Reading the Interface of a Minibinder for a DUF1284 Protein

The binder covers a mostly helical surface of a bacterial DUF1284 domain-containing protein. Nonpolar side chains line the middle of this surface, charged ones border it, and the tryptophan and proline that end the chain lie to one side. Nothing here comes from a binding experiment: every structure and every outcome is a prediction.

The target sequence is: MVHRLRLRPYHPPYILAYLGSKADMRPAMRYAVEKVREGGPGLEVELVEGFDDICMRCEKLEKRPSGSVWGEGYSCPTAEDPDMVRSIADENEAILKAIGLKFGDVLRARELFPLFADKLPELKSYPQCGKDFIQENYLKGMELLLRLWDREEGRWP

The 64-residue starting binder is: GKTLLEILEENPEPFDRLISILKEGKPDDEILEIAKKVMAEMGFDDATAHVMKAILKQVVKAAQ

The predicted pose of the binder on its target:
């Protein structure tokens, strides 16, 4: 059974970059990367504003009865930093605008990840998308996904 | 199978128009629509056209 993967907009760029590199990953990111690698072109991905499937597996996530801006009952150090919250919100909005989507949208991986690959160069000025690690590796990750999907669907000539 | 870069290298003529409009700085949606047409003629879907567009942007950037 394939479950819907929930991702904040600034996370798919990391997934592509990790797929395109040999870099070590923390367990939370590895979960998402493996879900995308194994999930096929039909994997459904939901774009979310608050804590996503990576965040919920993060070692820094803490139970907090009062919650935080990104979720009831949970917080993390980034969620407690107003400047970081604002920066991430601004970047997520820029990403959504660039790819023509909104929070709550659900797309198949084959439709979603190519949009990120197409627009990532335009997002170089933003703190997460602009990291060298992402900008240097995302196309390699995208090409890996296309090859994996081609084997599954028989679409590649 | 072939990579998209290999497809580009083996079939340069279909992509000459795309490279030209990328160098001229034409609107992104115009570039995308031409990329979709070129890729569809080669049997590829719109998702692949987005990726080929991204690859061609890198090729043009490296040449400048």
């Amino acid at each position: 059974m394939v479950h819907r993967l929930r991702l904040r907009p600034y996370h798919p760029p990391y997934i592509l970059a990790y797929l395109g590199s040999k870099a070590d990953m923390r367990p939370a990111m590895r979960y998402a990367v493996e879900k995308v690698r194994e999930g096929g072109p039909g994997l459904e991905v939901e774009l979310v504003e608050g804590f996503d499937d990576i965040c919920m597996r993060c070692e820094k996530l803490e139970k907090r009865p009062s919650g935080s801006v990104w979720g009831e009952g949970y917080s993390c150090p980034t969620a407690e930093d107003p400047d970081m919250v604002r920066s991430i919100a601004d970047e997520n909005e820029a990403i959504l605008k660039a790819i023509g989507l909104k929070f709550g949208d659900v797309l198949r991986a084959r439709e979603l990840f190519p949009l990120f690959a197409d627009k990532l160069p335009e997002l170089k000025s933003y703190p997460q998308c602009g990291k060298d690690f992402i900008q240097e590796n995302y196309l390699k990750g995208m090409e890996l996904l296309l090859r994996l999907w081609d084997r599954e669907e028989g679409r590649w000539p | 199978g072939k990579t998209l870069l290999e497809i580009l290298e083996e079939n340069p003529e279909p992509f000459d128009r795309l490279i030209s409009i990328l160098k001229e700085g034409k609107p992104d949606d115009e570039i995308l629509e031409i990329a979709k047409k070129v890729m569809a003629e080669m049997g590829f879907d719109d998702a692949t056209a987005h990726v080929m567009k991204a690859i061609l942007k890198q090729v043009v950037k490296a040449a400048q």

The binder's fourth helix runs across target Pro114, Leu115, Leu139, Met142 and Leu146, with Arg110 near its start and Asp118 and Glu122 along its side. Its first helix meets target Trp156. Each candidate is made from, and compared with, the best design so far, called the template. Edited residues always belong to the binder.

The first candidate carries Lys53→Leu. This helix 4 lysine rests against target Asp118 and forms a salt bridge with it, though it also lies near the positive target Lys119. Predicted affinity is lower. Leucine only grazes Asp118, and binder Phe44 loses contact with target Pro157. The looser fit may contribute, but need not be the whole cause.

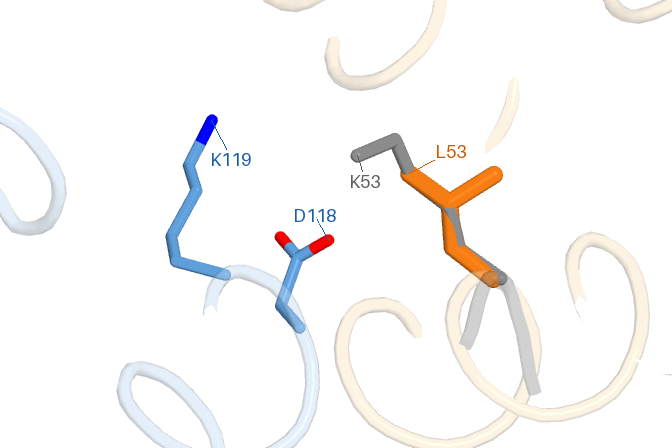
Lys53→Leu beside Asp118 and Lys119, with the old side chain gray, the new one orange and the target's residues blue. Only one of the repeated predictions is pictured each time, with dashes for its possible hydrogen bonds; the text counts only contacts that most of the models share.

Next comes Ala54→Tyr, at a helix 4 alanine that brushes target Ala117, Asp118 and Leu139. The candidate is much less likely to bind, by the model, which finds no reliable placement for it. The alanine probably occupies a gap too shallow for an aromatic ring.

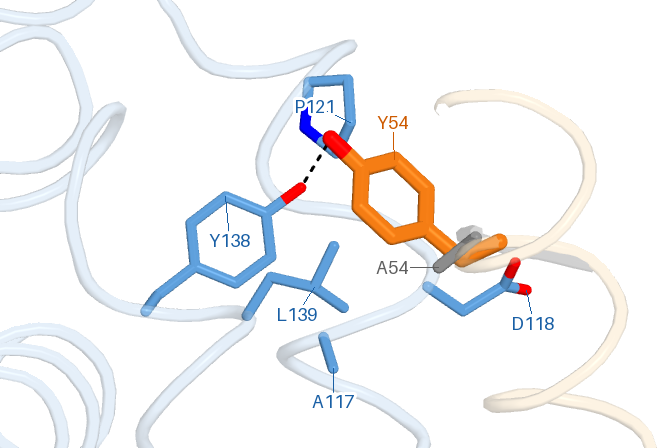
Ala54→Tyr with target Ala117, Asp118, Tyr138 and Leu139.

Gly1→Phe and Leu4→Glu are tried together. The terminal glycine has no lasting target contact, while Leu4, in helix 1, lies against target Trp156. Predicted affinity decreases. Phe1 reaches target Arg151, and Glu4 trades the tryptophan for target Leu146, close to the negative target Asp150. Lost nonpolar contact and charge repulsion are plausible costs, although neither edit is tested alone.

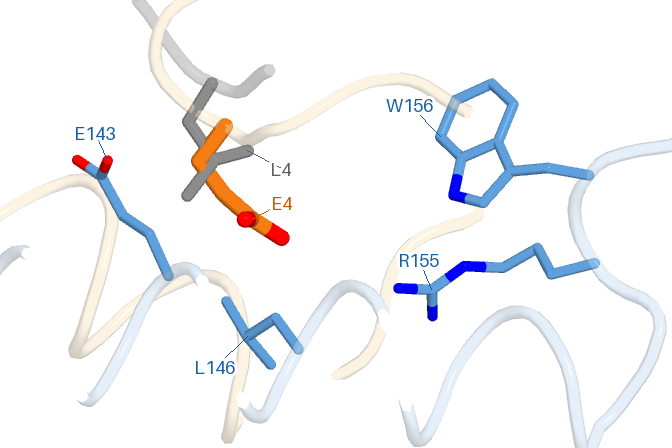
Leu4→Glu among target Glu143, Leu146, Arg155 and Trp156.

Another pair is Asp45→Asn with Gln58→Met. Asp45, in the loop before helix 4, forms a salt bridge with target Arg110; Gln58, on that helix, hydrogen-bonds to target Tyr138 and touches Leu139. The result is a large predicted loss, with no dependable complex. Asparagine lacks the charge and methionine the polar amide, so either edit, or both, could be responsible.

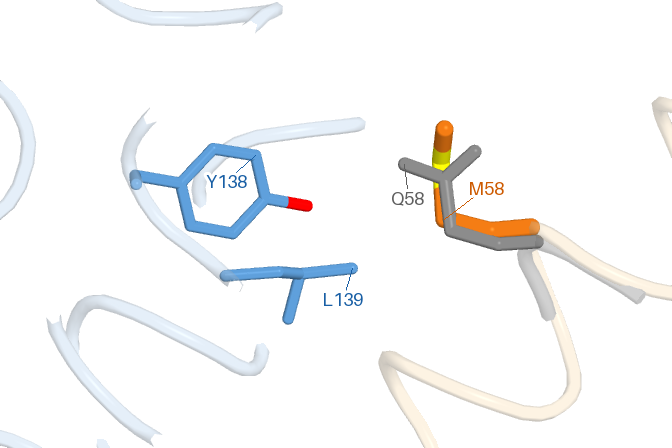
Gln58→Met beside target Tyr138 and Leu139.

The following candidate combines Lys53→Glu and Ile55→Met in helix 4. The lysine pairs with target Asp118, and the isoleucine sits against target Leu139. Predicted affinity is far lower, and the binder's position becomes uncertain. Glutamate could repel Asp118, but the flexible methionine may also fit differently from the branched isoleucine, and the effects cannot be separated.

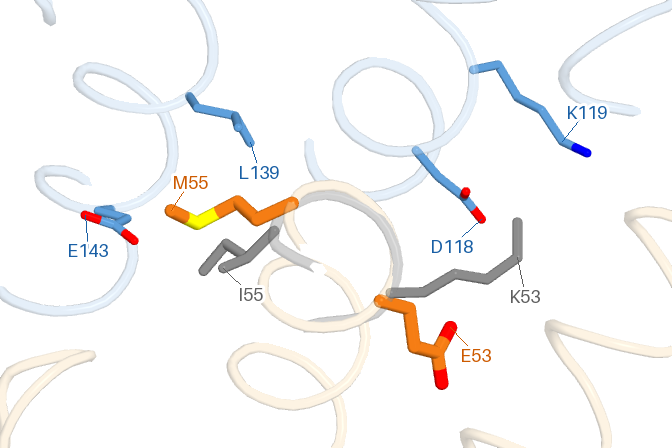
Lys53→Glu and Ile55→Met laid onto the earlier design's pose, with target Asp118, Lys119, Leu139 and Glu143.

Thr48→Val replaces a hydroxyl, early in helix 4, that hydrogen-bonds to target Arg110. This candidate is predicted to bind more tightly and becomes the template. Val48 settles against target Leu146. Elsewhere, binder Leu4 gains contact with target Glu143, and binder Lys57 loses its bridge to Asp118. Valine has nearly the shape of threonine, so the likely lesson is that a methyl beside Leu146 is worth more than the hydrogen bond.

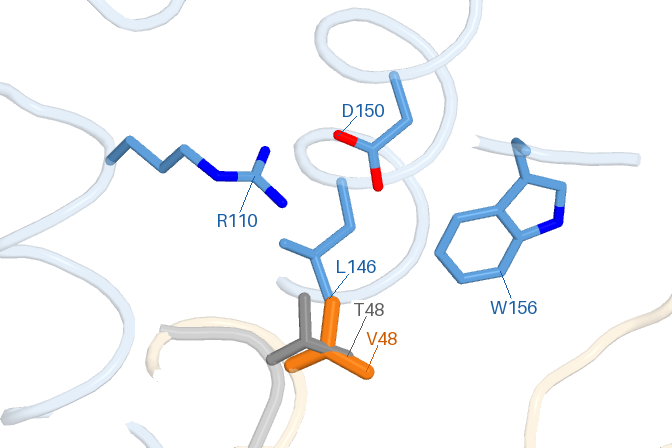
Thr48→Val with target Arg110, Leu146, Asp150 and Trp156.

Ala47→Arg is then paired with Lys53→Tyr, both in helix 4. The alanine nestles against target Arg110 and Pro114, and the lysine bridges to target Asp118. Predicted affinity decreases sharply, and no trustworthy arrangement emerges. Arginine could crowd and repel Arg110, while tyrosine swaps a charge for a bulky ring; the blame cannot be assigned to either.

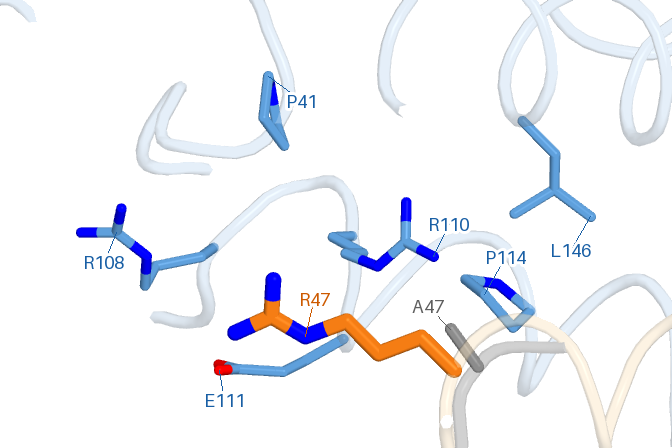
Ala47→Arg laid onto the earlier design's pose, near target Arg110, Glu111, Pro114 and Leu146.

Farther along helix 4, Lys57→Asn changes a residue that forms a salt bridge with target Glu122. Predicted affinity is about the same, so the template stays. Asparagine makes no lasting target contact, while binder Ile55 regains contact with target Leu139. The bridge may add little, as is common for charge pairs exposed to water.

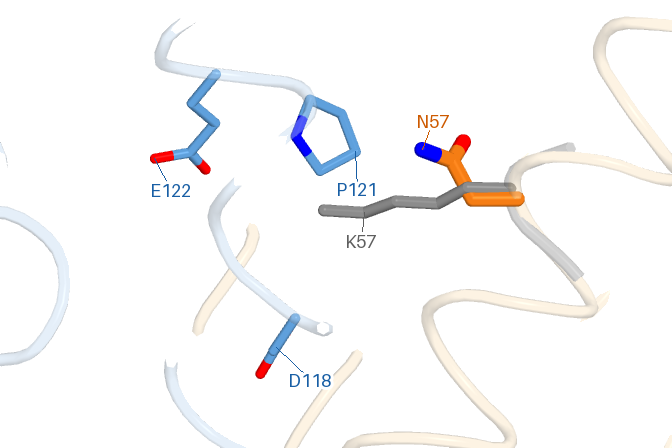
Lys57→Asn near target Asp118, Pro121 and Glu122.

In helix 1, the next edit is Leu4→Arg. The leucine now lies against target Glu143 and Trp156, with a backbone hydrogen bond to Glu143. The candidate is far less likely to bind, by the model, and cannot be placed with confidence. Both charges have now fared poorly here, the negative one as part of a pair, which suggests that this position needs a nonpolar side chain.

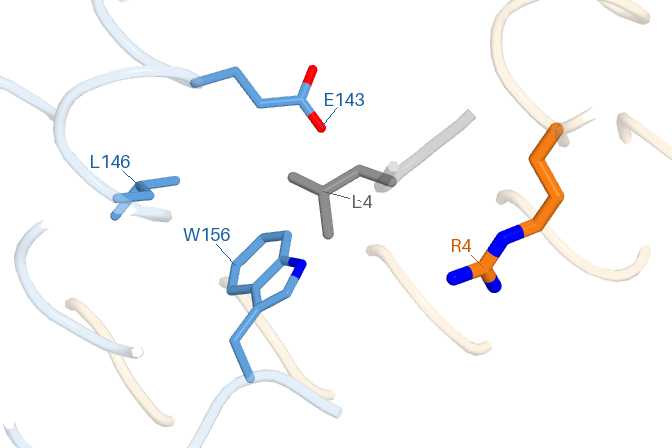
Leu4→Arg laid onto the earlier design's pose, with target Glu143, Leu146 and Trp156.

Lys53→Arg keeps the charge of the residue that bridges to target Asp118 near Lys119. It is predicted to bind more weakly. Arginine retains both the bridge and the like-charged neighbour, and binder Ile7 and Ile55 even gain contact with target Pro157 and Leu139, respectively. The contacts do not explain this result.

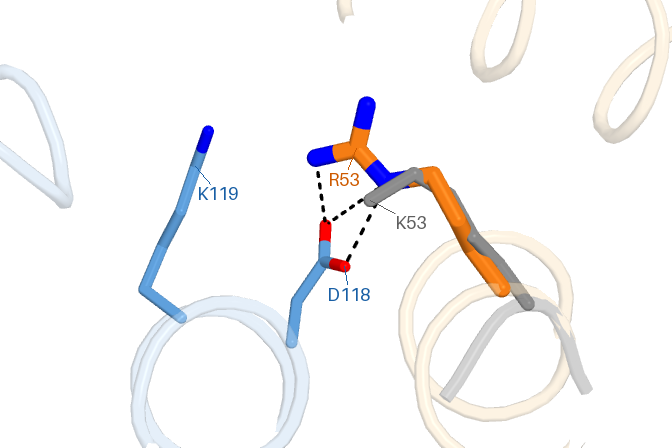
Lys53→Arg beside target Asp118 and Lys119.

Glu33→Lys and Ile34→Glu alter neighbours in helix 3, neither in steady contact with the target. Predicted affinity increases, and both edits enter the template. The new residues also stay clear of the target. An effect on the binder's own fold or charge distribution is possible, but the interface offers no explanation, and the credit belongs to the pair.

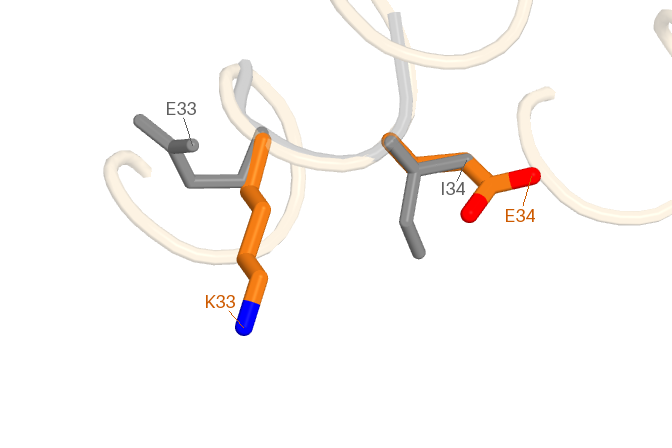
Glu33→Lys and Ile34→Glu, with no target residue close enough to draw.

Lys53→Ile puts a branched side chain where lysine touches and bridges to target Asp118. Predicted affinity is essentially unchanged, and the edit is not kept. Isoleucine still rests on Asp118, and binder Lys57 takes up a salt bridge and a backbone hydrogen bond with that residue, which may compensate. With leucine and arginine both giving predicted losses, charge alone does not account for position 53.

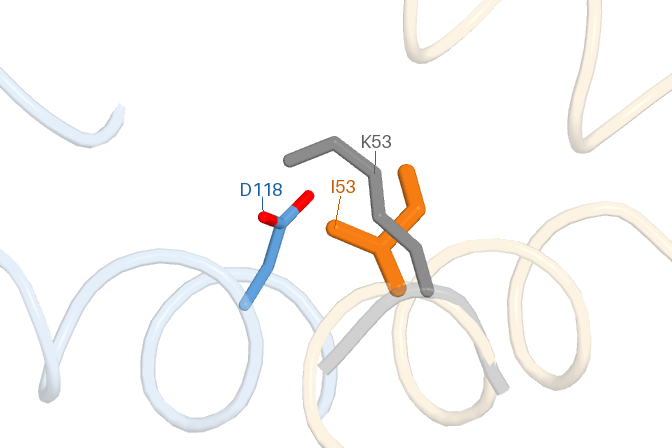
Lys53→Ile next to target Asp118.

Ala47→Ile enlarges the side chain lying against target Arg110 and Pro114. A large predicted loss follows. Isoleucine keeps Pro114 but meets target Glu111 instead of Arg110, and binder Leu5 gains a backbone hydrogen bond to target Glu143. The extra bulk probably disturbs the seating of helix 4, so a new contact need not mean a better fit.

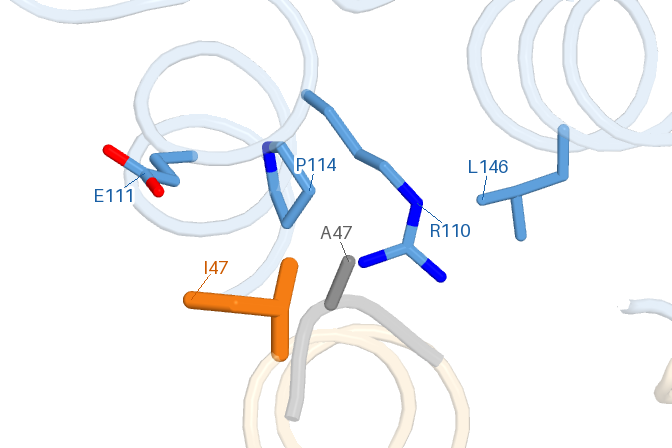
Ala47→Ile with target Arg110, Glu111, Pro114 and Leu146.

Gln58→Arg changes the residue that hydrogen-bonds to target Tyr138 and touches Leu139. Predicted affinity holds roughly level, leaving the template as it is. Arginine keeps Leu139 and hydrogen-bonds to the backbone of target Gln135 instead. One long polar side chain seems able to stand in for another here.

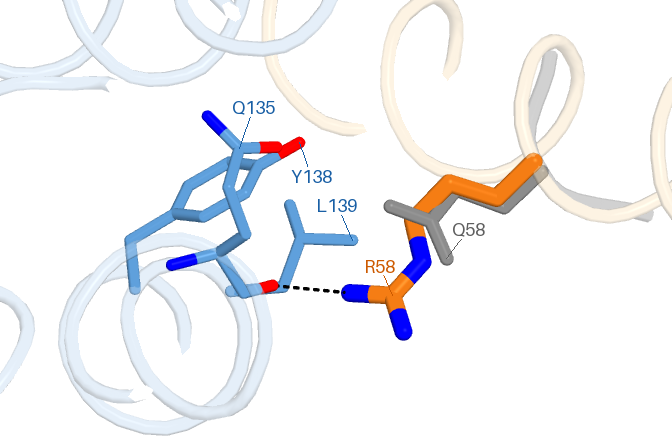
Gln58→Arg near target Gln135, Tyr138 and Leu139.

With His50→Lys, the edit falls on a helix 4 histidine that lies against target Pro114, Leu115 and Asp118 and hydrogen-bonds to the aspartate. Predicted affinity is lower. Lysine keeps Pro114 and Leu115 but, despite its charge, does not engage Asp118, and binder Lys53 no longer rests against that residue. Losing this hold on Asp118 is the likely cost.

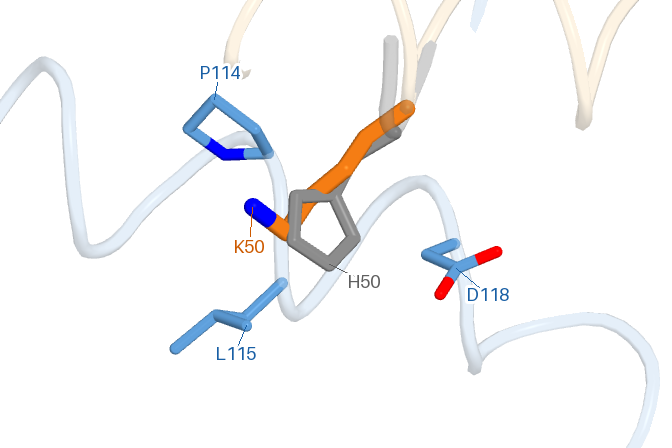
His50→Lys with target Pro114, Leu115 and Asp118.

Val51→Tyr concerns the middle of the interface, where valine meets target Pro114, Met142 and Leu146. There is no clear predicted gain or loss, and valine stays. Tyrosine leaves Pro114, keeps the other partners and reaches target Leu139 and Glu143. Meanwhile binder Leu4 loses its backbone hydrogen bond to Glu143, and binder Phe44 parts from target Trp156. These changes may roughly cancel.

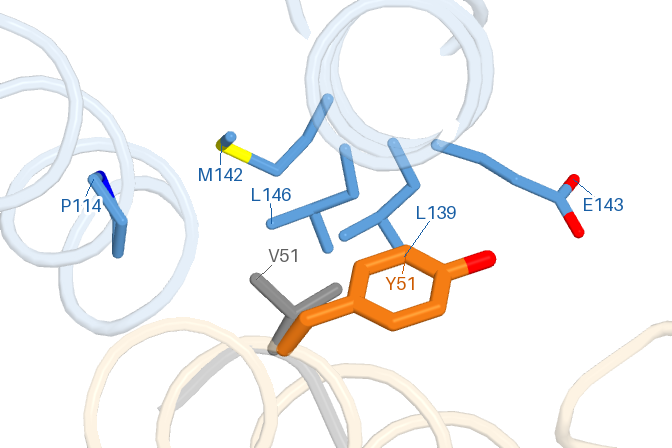
Val51→Tyr among target Pro114, Leu139, Met142, Glu143 and Leu146.

Pro14→Lys replaces a helix 2 proline that has no lasting contact with the target. Predicted affinity is higher, and this candidate becomes the template. The lysine has no steady target partner either, so contacts cannot explain the gain. Lysine generally suits a helix better than proline and may help the binder hold its shape.

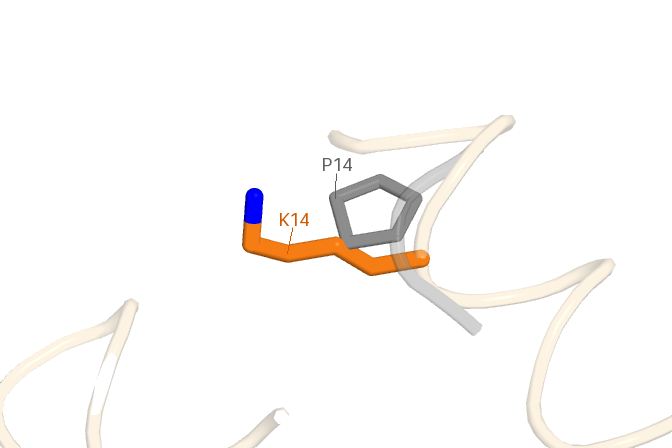
Pro14→Lys, with no target residue near enough to be shown.

On this template, Ala47→Ile is combined with Lys57→Arg. The alanine touches target Arg110 and Pro114, and the lysine pairs with target Glu122. The candidate is predicted to bind more weakly. Ile47 keeps those neighbours and adds target Glu111, Arg57 finds no steady partner, and binder Ile7 loses target Trp156. The earlier result for Ala47→Ile alone points to crowding at position 47, though Arg57 may contribute.

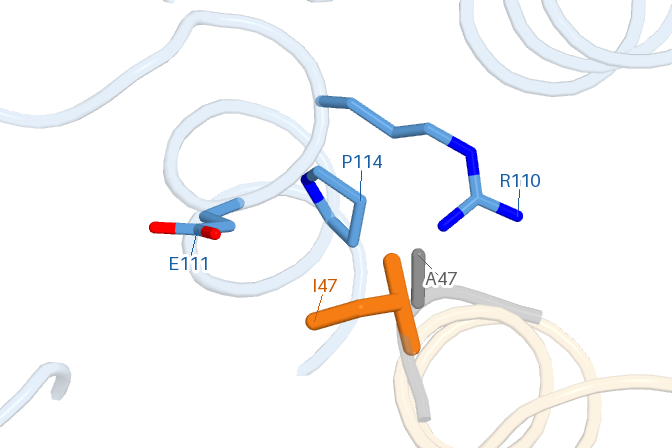
Ala47→Ile beside target Arg110, Glu111 and Pro114.

His50→Arg again replaces the histidine that rests on target Pro114 and Leu115 and hydrogen-bonds to Asp118. Predicted affinity is little changed, and the edit is not carried forward. Arginine keeps the same neighbours and forms a salt bridge with Asp118, while binder Ala47 loses target Pro114. The contrast with lysine suggests that actually engaging Asp118 matters more than carrying a positive charge.

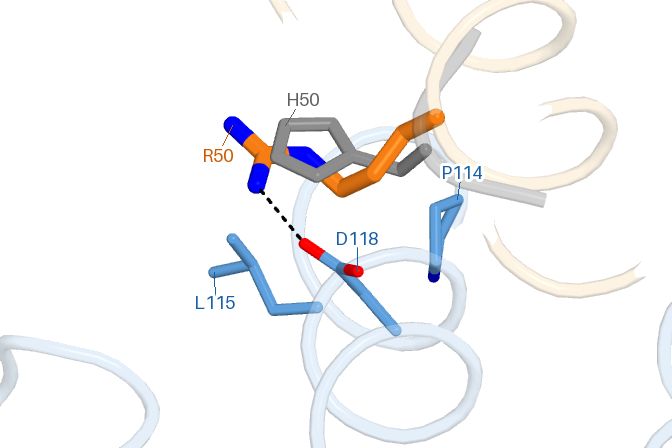
His50→Arg with target Pro114, Leu115 and Asp118.

The best design overall carries Thr48→Val, Glu33→Lys, Ile34→Glu and Pro14→Lys. Its predicted affinity is much higher than that of the starting binder, and its interface is modelled with confidence. Of its edited residues, only Val48 touches the target.

The final sequence is: GKTLLEILEENPEKFDRLISILKEGKPDDEILKEAKKVMAEMGFDDAVAHVMKAILKQVVKAAQ

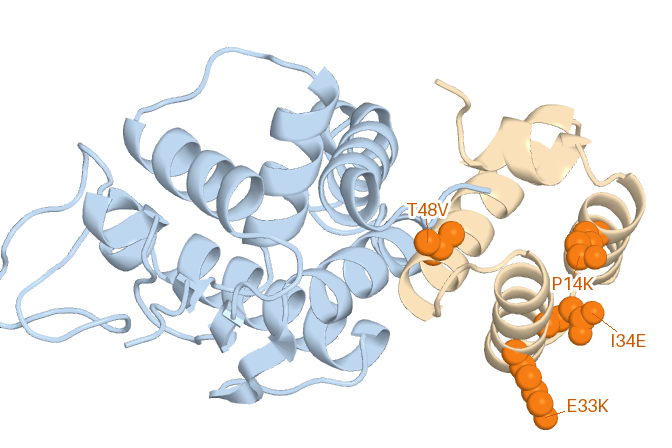
The whole final complex, with the target pale blue, the binder pale orange and the side chains that differ from the start as orange spheres.

For this target, the predictions favor a helix with a closely fitting nonpolar face. That means valine at binder position 48 against target Leu146, and alanine at positions 47 and 54, where larger side chains fare poorly. Position 51, over target Met142 and Leu146, accepts valine or tyrosine. Leu4 and Ile7 cover target Trp156, and charge at position 4 is best avoided.

Along the polar border, the predictions favor histidine or arginine, rather than lysine, at position 50 to engage target Asp118. Position 53 does as well with isoleucine as with lysine, but less well with leucine or arginine. Position 58 accepts glutamine or arginine beside target Leu139, and the bridge from Lys57 to target Glu122 appears dispensable. Keeping Asp45 opposite target Arg110 and Ile55 against target Leu139 is prudent, although each is changed only in a pair. Away from the interface, the predictions favor Lys14 and the combination of Lys33 and Glu34, for reasons the contacts do not reveal.